Mutating a nanobody against a cyanobacterial GIY-YIG domain-containing protein

The site posed a problem of mixed chemistry: flexible arginines and lysines shared a surface with an aspartate, neutral polar groups and a small patch of leucine and proline. Any binder had to make up for the water it displaced from them. The target was a GIY-YIG domain-containing protein from Cyanobacteriota, possibly a single domain of it, and the binder was a nanobody. All structures were computed, and each effect reported here reflects a prediction model's rating of the interface, not a measurement.

Target sequence: MTEDIQSLASLEFIPYIDSEGKLPDFVQGKIGVYAIFDSEKVLQFVGYSRDIYLSLKQHLVRQTQYCYWLKVQTIDKPSRTILESIRSSWIAENGSQPQGNGVDAAKWNDPIDTKTVMTAEETANYEGIFADEIAKDKLLKNVARRVENEIFALLKARGVTEEIRFNPKLKTSGLLDLK

Starting nanobody: EVQLVESGGGLVQAGDSLRLSCTASGRTSSSDVMAWFRQAPGKEREFVSVIFRDIGDTDYADSVRGRFSISADSAKNTVYLQMNSLKPEDTAVYYCAVDKSGAYSSVRYGEVYDHWGQGTQVTVSS

Predicted complex (target, then binder):
Amino acid sequence: MTEDIQSLASLEFIPYIDSEGKLPDFVQGKIGVYAIFDSEKVLQFVGYSRDIYLSLKQHLVRQTQYCYWLKVQTIDKPSRTILESIRSSWIAENGSQPQGNGVDAAKWNDPIDTKTVMTAEETANYEGIFADEIAKDKLLKNVARRVENEIFALLKARGVTEEIRFNPKLKTSGLLDLK
Amino acid sequence: EVQLVESGGGLVQAGDSLRLSCTASGRTSSSDVMAWFRQAPGKEREFVSVIFRDIGDTDYADSVRGRFSISADSAKNTVYLQMNSLKPEDTAVYYCAVDKSGAYSSVRYGEVYDHWGQGTQVTVSS
Repeated sequence: MTEDIQSLASLEFIPYIDSEGKLPDFVQGKIGVYAIFDSEKVLQFVGYSRDIYLSLKQHLVRQTQYCYWLKVQTIDKPSRTILESIRSSWIAENGSQPQGNGVDAAKWNDPIDTKTVMTAEETANYEGIFADEIAKDKLLKNVARRVENEIFALLKARGVTEEIRFNPKLKTSGLLDLK
Repeated sequence: EVQLVESGGGLVQAGDSLRLSCTASGRTSSSDVMAWFRQAPGKEREFVSVIFRDIGDTDYADSVRGRFSISADSAKNTVYLQMNSLKPEDTAVYYCAVDKSGAYSSVRYGEVYDHWGQGTQVTVSS
């Protein structure tokens, strides 16, 4: 069975964030493939999702500076094979692999690891804790909260009005991811 | 409100196969994320495999990729872990877990799962 694959060229650019600071409503609960472009309309990432809206929200907090334009193709019935076919077709049409699908894949696909951006003071405090997992968890949670606040400032500067909530269960590990 | 029961563990020799089952009862949905984790003695619990039943997508820890296969029977609210080519390193208690929030990108992290089974022992002798 073959699903028609729309080319990137045939699809219209959709703003990632509309004039009210919201993600596109029409992708809520939709299964499909999405292409993310920066402000100069350079392709940065192609992904697929069982709920495009949730994935776009996640990418926004991870790669705020690259999330400016979208192209989307939804499918009605779940099919990993069709999703992978569309994704591969769009990457091939682009003529080169987007950085988000190559060298920067982790930055697009993984939770934010706030240990990688600890200040010198935070690092020294963390390394000074011996055999006290509760104290380490508390320090990592505080680092995650600092980084979370920095992300909220970036989103505000972009005019984002979407409700963004990081999963508190991950903060004790120094990780930020939505839910 | 959700209950998870694992079964299918046992003692086998290296190279053998086992199939684990995890049956969910209570309030369930096809959008629930179901996963297997395992914990060997003296080690941290680690991710094994996850299934997104609504789109049929799956993922695996590198240590089991190609040997283990996760699948689901939605009619029975059951998830299976087919474990082939078992090694002594696979010896662990295997846990089924469910995240009802529909997490997408954090599923390898045990912290996101609110509901866990009691576990089933798998022992692989050399």

Residues were numbered sequentially along each chain, not by an antibody scheme. In the starting model, the binder's CDR2 loop placed Phe52, Asp54 and Ile55 against target Arg50 and paired Asp57 with target Arg80. In CDR3, Ser105 and Ser106 hydrogen-bonded to target Asp177, while Tyr109 and Val112 covered the nonpolar patch. Each mutant was made from and compared with the reference, the best design up to that point.

The first mutant changed isoleucine 55 to aspartate and serine 105 to histidine, and predicted affinity fell. Ile55 had rested against target Arg50 and Pro78, and Ser105 had hydrogen-bonded to target Gln58, Arg62 and Asp177. The mutant could not be placed reliably. A histidine ring may have been too large for the serine's polar niche, though neither mutation was tested alone.

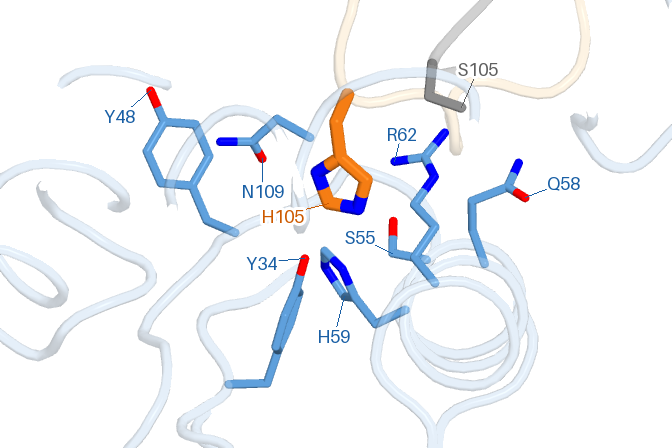
Serine 105 to histidine, with the old side chain gray, the new one orange and target residues, including Gln58, His59 and Arg62, blue. Only one of the repeated predictions is pictured each time, with dashes for its possible hydrogen bonds; some don't hold up in repeat predictions, and the text doesn't count them.

Pairing isoleucine 55 to aspartate with tyrosine 104 to arginine raised predicted affinity. Both old side chains had lain against target Arg50, whereas Asp55 found no steady partner and Arg104 only grazed target Leu54 and Lys179. The nanobody shifted, so that its Asp57 formed a salt bridge with Arg50 as Phe52 and Asp54 let go. The new arrangement may have been responsible, although it brought binder Arg65 near the similarly charged target Arg80. This mutant became the reference.

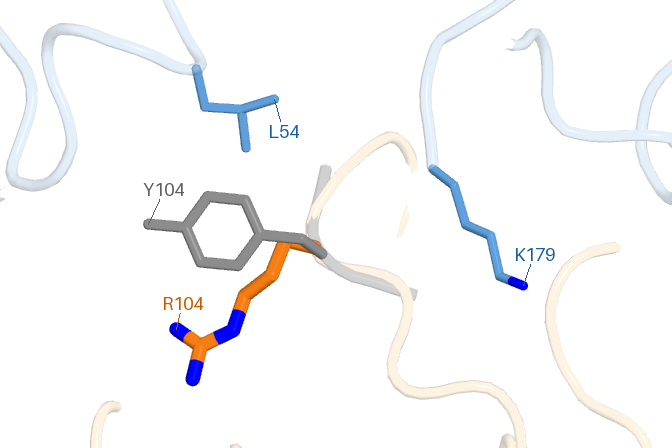
Tyrosine 104 to arginine near target Leu54 and Lys179, with the old binder laid onto the new pose.

With alanine 103 to serine, serine 105 to arginine and aspartate 114 to asparagine, predicted affinity fell sharply, and no dependable complex emerged. Ala103 had made only light contact, but Ser105 had hydrogen-bonded to target Gln58 and the Leu178 backbone, and Asp114 had paired with target Lys169. Crowding by a long arginine at 105 was one plausible cause.

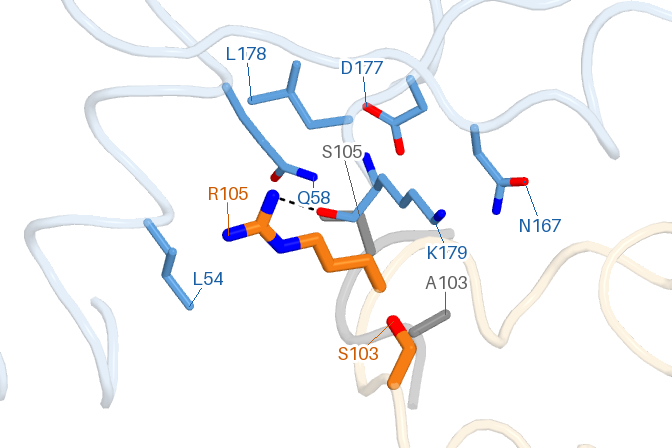
Serine 105 to arginine and alanine 103 to serine, near target Gln58, Asp177 and Leu178.

The next mutant combined aspartate 57 to tyrosine, serine 101 to aspartate, tyrosine 109 to asparagine and glutamate 111 to methionine. Predicted affinity fell steeply, and the pose was uncertain. The old residues had engaged target Arg50, Lys169, Pro111 with Leu175, and Ser173, respectively. Giving up a salt bridge, aromatic packing and a hydrogen-bonding glutamate at once probably cost too much.

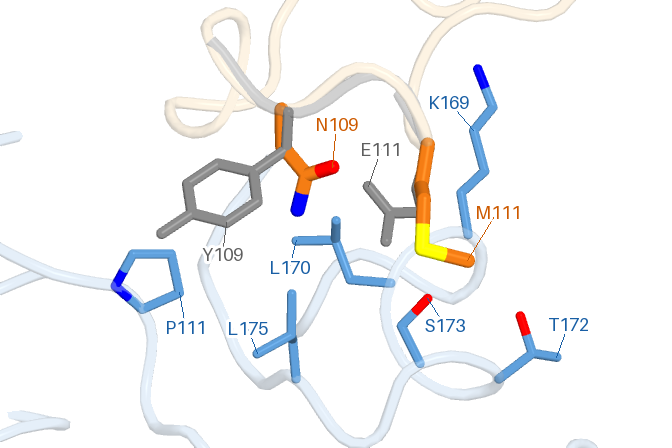
Glutamate 111 to methionine and tyrosine 109 to asparagine, laid onto the earlier pose near target Pro111, Ser173 and Leu175.

Serine 101 to asparagine with glycine 110 to proline brought a large fall in predicted affinity. Ser101 had hydrogen-bonded to target Lys169, while Gly110 had no regular partner. The mutant gave no trustworthy pose, and these old contacts did not explain so large an effect.

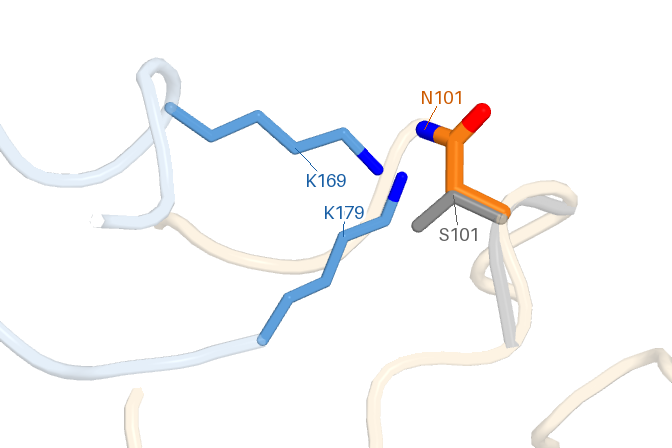
Serine 101 to asparagine, laid onto the earlier pose near target Lys169 and Lys179.

When glycine 102 to isoleucine, glycine 110 to proline and aspartate 114 to glutamine were combined, predicted affinity rose. Positions 102 and 110 made no steady target contact before or after, and the salt bridge from 114 to target Lys169 faded to a glancing touch. However, the pose shifted: binder Asp55 paired with target Arg50, and binder Arg65 left target Arg80. Ser105 traded its bond to the target's Leu178 backbone for bonds to Arg62 and Asp177, while Ser106 lost its packing against Asp177. Replacing two flexible glycines may have favored a better CDR3 shape. All three mutations entered the reference.

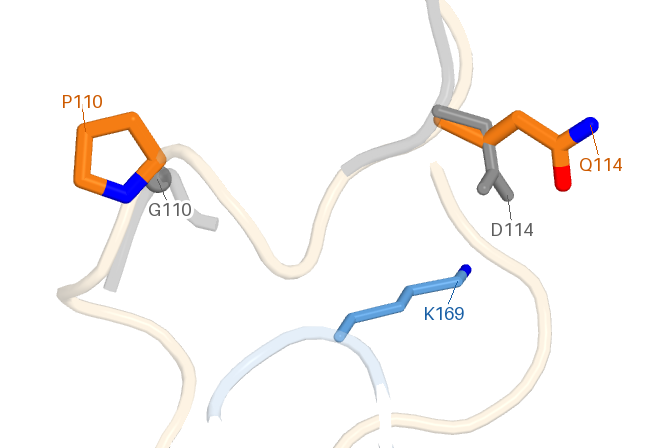
Aspartate 114 to glutamine and glycine 110 to proline, shown with target Lys169.

Aspartate 57 to glycine, serine 105 to lysine, glutamate 111 to tryptophan and valine 112 to isoleucine together lowered predicted affinity greatly, leaving the placement unresolved. Asp57 had paired with target Arg50, Glu111 had bonded to target Ser173, and Val112 had leaned on target Leu170. Besides disturbing these contacts, the mutant probably put a positive lysine beside target Arg62.

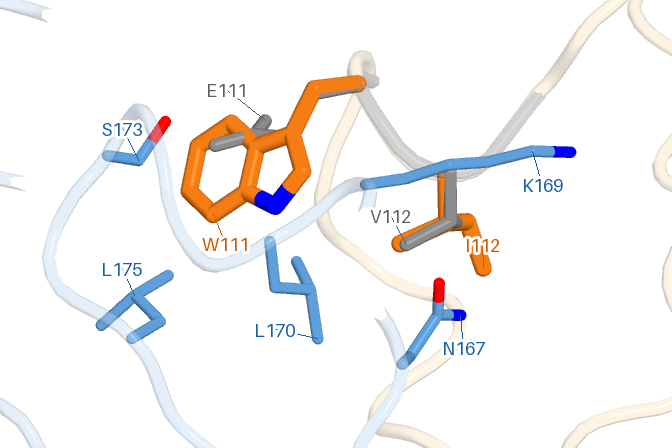
Glutamate 111 to tryptophan and valine 112 to isoleucine, laid onto the earlier pose near target Leu170 and Ser173.

Another mutant carried aspartate 55 to arginine, aspartate 57 to leucine, alanine 103 to serine and tyrosine 109 to tryptophan. Its predicted affinity fell far below the reference, with no reliable pose. Both aspartates had formed salt bridges with target Arg50, so attraction there likely turned to repulsion. Tryptophan may also have fitted poorly where Tyr109 had covered target Pro111, Leu170 and Leu175.

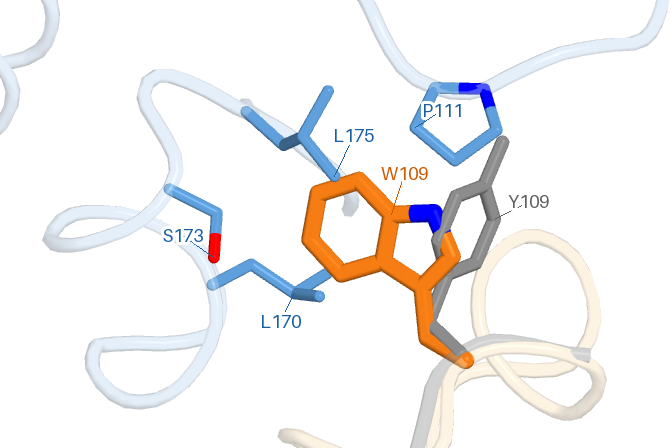
Tyrosine 109 to tryptophan, laid onto the earlier pose near target Pro111, Leu170 and Leu175.

After serine 105 to threonine and glutamate 111 to tyrosine, predicted affinity fell heavily and the complex was poorly defined. Threonine kept a hydroxyl, but its extra methyl may have obstructed the bonds to target Arg62 and Asp177. Replacing the glutamate that had bonded to target Ser173 could equally have been the cause.

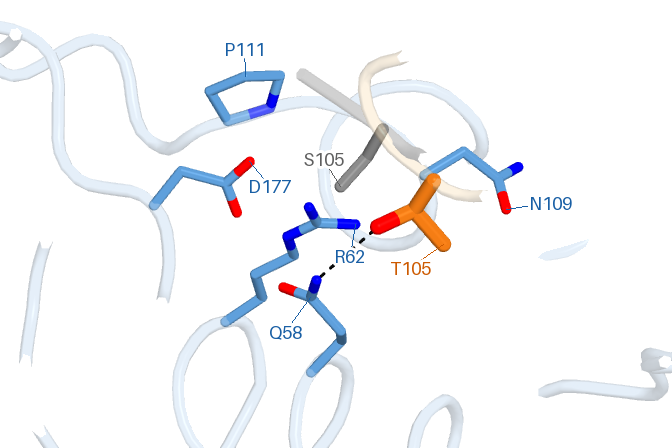
Serine 105 to threonine, near target Gln58, Arg62 and Asp177.

Aspartate 99 to glutamate, lysine 100 to glutamate, serine 101 to asparagine and glutamine 114 to aspartate were made together, and predicted affinity rose. Glu99 kept the salt bridge to target Lys169, and Asp114 regained its own. Position 100 still had no steady contact, and Asn101 merely brushed target Lys179. Binder Asp55 now also pressed against target Arg50, though the positive binder Arg104 drew near that arginine too. A more acidic CDR3 plausibly suited the target's lysines. This mutant became the reference, which now held both Asn101 and Pro110, so that pair's earlier cost apparently depended on its surroundings.

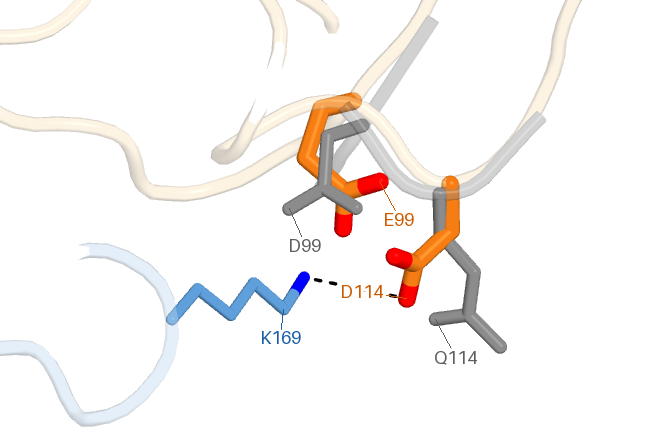
Aspartate 99 to glutamate and glutamine 114 to aspartate, shown with target Lys169.

Combining aspartate 55 to threonine, arginine 104 to threonine, serine 106 to aspartate and aspartate 114 to asparagine made predicted affinity fall sharply. No clear pose remained. Ser106 had hydrogen-bonded to target Asp177, which would probably repel another aspartate. Acidic partners for target Arg50 and Lys169 also disappeared, and any relief from removing Arg104's charge did not compensate.

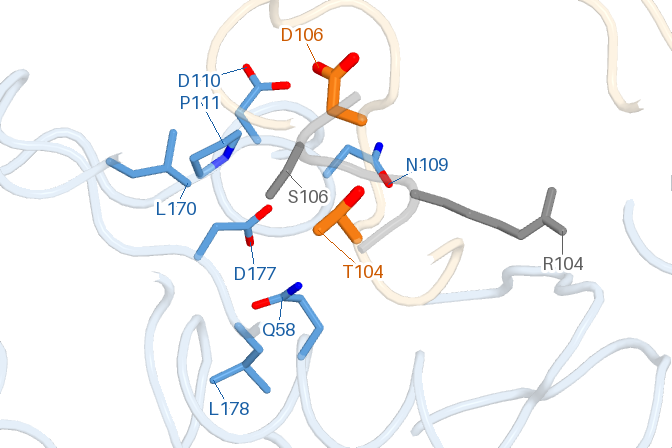
Arginine 104 to threonine and serine 106 to aspartate, near target Gln58, Pro111 and Asp177.

For aspartate 57 to tryptophan, serine 106 to methionine, glutamate 111 to leucine and aspartate 114 to glutamine, the result was a steep fall in predicted affinity and an uncertain placement. Asp57 had bridged target Arg50 and Arg80, and the others had engaged target Asp177, Ser173 and Lys169, respectively. The mostly nonpolar replacements presumably left those polar groups unsatisfied.

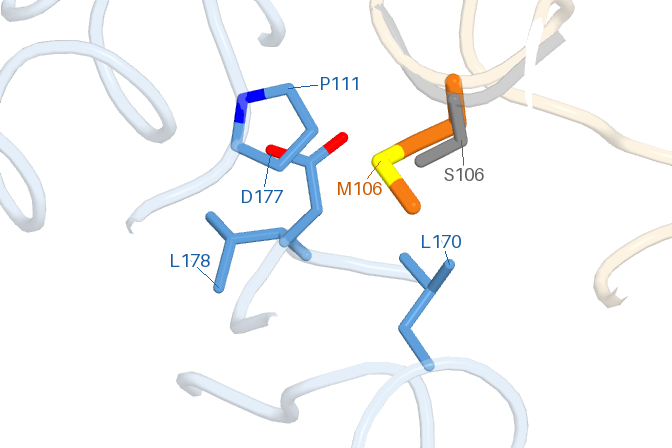
Serine 106 to methionine, laid onto the earlier pose near target Pro111, Leu170 and Asp177.

Alanine 103 to arginine with valine 112 to asparagine lowered predicted affinity by a wide margin, and the nanobody found no convincing position. Ala103 had sat lightly against target Gln58, Asp177 and Leu178, perhaps with too little room for arginine. Polar asparagine was also a doubtful substitute for valine against target Leu170.

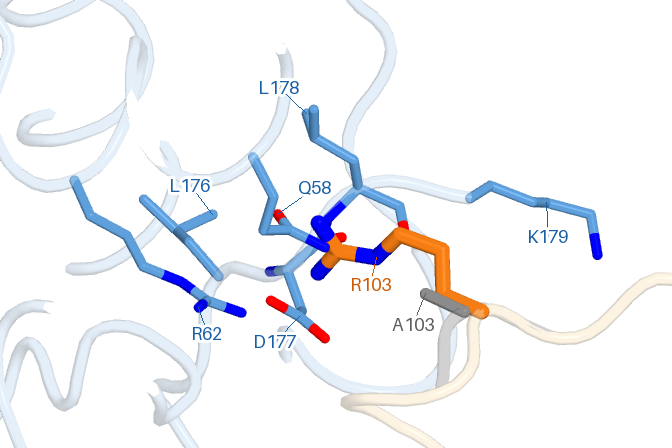
Alanine 103 to arginine, laid onto the earlier pose near target Gln58, Asp177 and Leu178.

In the mutant with aspartate 55 to glutamine, serine 106 to lysine and aspartate 114 to tryptophan, predicted affinity fell greatly and the pose was unreliable. Acids that had paired with target Arg50 and Lys169 were gone. Lysine could in principle attract target Asp177, but was probably too long to reproduce the serine's close hydrogen bonding.

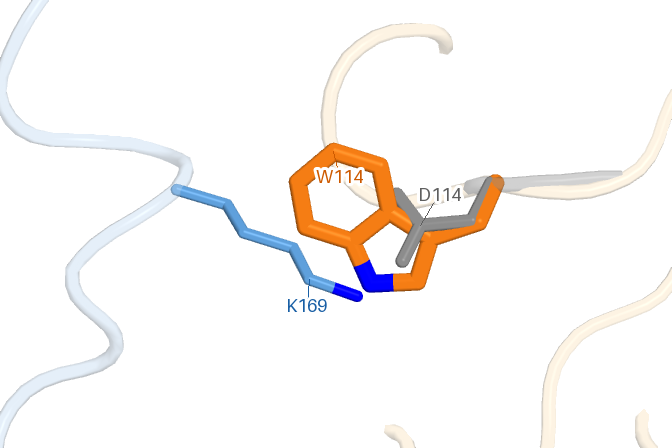
Aspartate 114 to tryptophan, laid onto the earlier pose near target Lys169.

Aspartate 55 to tyrosine, arginine 104 to proline, serine 105 to glycine and tyrosine 109 to leucine produced a large fall in predicted affinity, without a well-defined complex. The mutations removed a charge facing target Arg50, the hydroxyl shared by target Gln58, Arg62 and Asp177, and the ring on the nonpolar patch. Proline next to glycine may also have reshaped the loop.

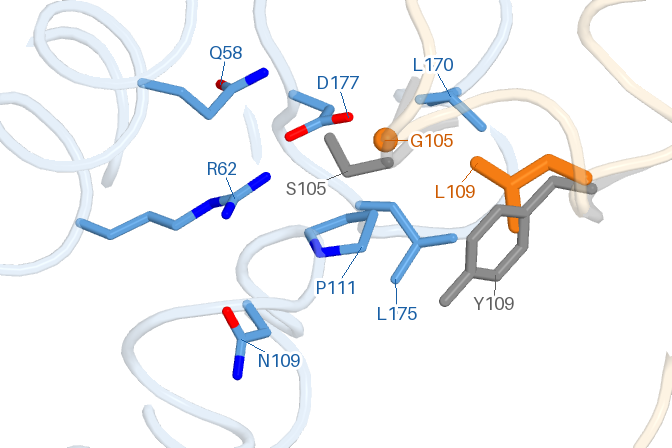
Serine 105 to glycine and tyrosine 109 to leucine, laid onto the earlier pose near target Arg62, Pro111, Leu175 and Asp177.

With aspartate 55 to serine, glutamate 99 to methionine, glutamate 111 to alanine and aspartate 114 to asparagine, predicted affinity fell steeply, and the binder could not be positioned with confidence. Target Lys169 lost both acidic partners, and target Arg50 and Ser173 each lost one, which suggested that these carboxylates mattered collectively.

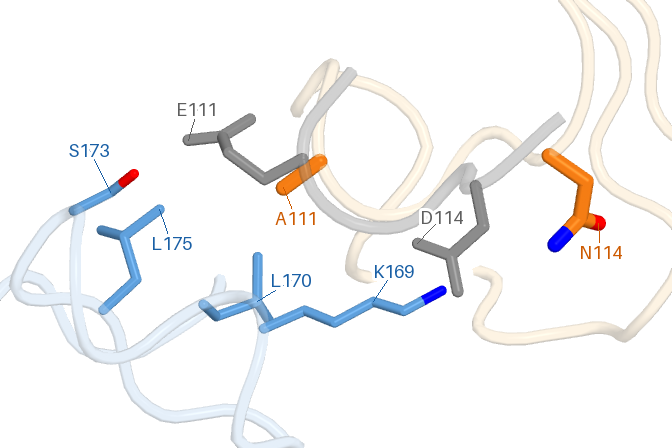
Glutamate 111 to alanine and aspartate 114 to asparagine, near target Lys169 and Ser173.

The best design overall was the tenth mutant, with a confidently modelled interface and predicted affinity far above the start. It carried isoleucine 55 to aspartate, aspartate 99 to glutamate, lysine 100 to glutamate, serine 101 to asparagine, glycine 102 to isoleucine, tyrosine 104 to arginine and glycine 110 to proline.

Final nanobody: EVQLVESGGGLVQAGDSLRLSCTASGRTSSSDVMAWFRQAPGKEREFVSVIFRDDGDTDYADSVRGRFSISADSAKNTVYLQMNSLKPEDTAVYYCAVEENIARSSVRYPEVYDHWGQGTQVTVSS

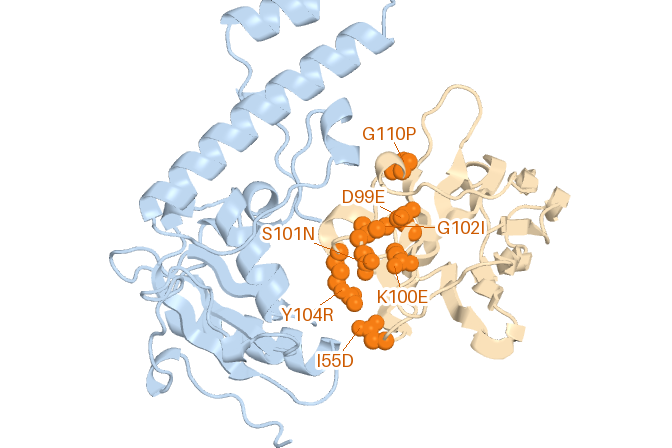
The final complex, with the target pale blue, the binder pale orange and side chains that differ from the start as orange spheres.

Because mutations always came in groups, preferences at single positions remained inferences. The predictions favored acids at binder positions 55 and 57 facing target Arg50, with 57 also reaching Arg80, and at 99 and 114 around target Lys169. They favored small serines at 105 and 106 for the polar cluster of target Gln58, Arg62 and Asp177, and glutamate at 111 for target Ser173. Binder Tyr109 and Val112 supplied the aromatic and aliphatic cover for target Pro111, Leu170 and Leu175. The changes to avoid, by these predictions, were replacing either serine, stripping several acids at once, enlarging Ala103 and putting polar amides on the nonpolar patch.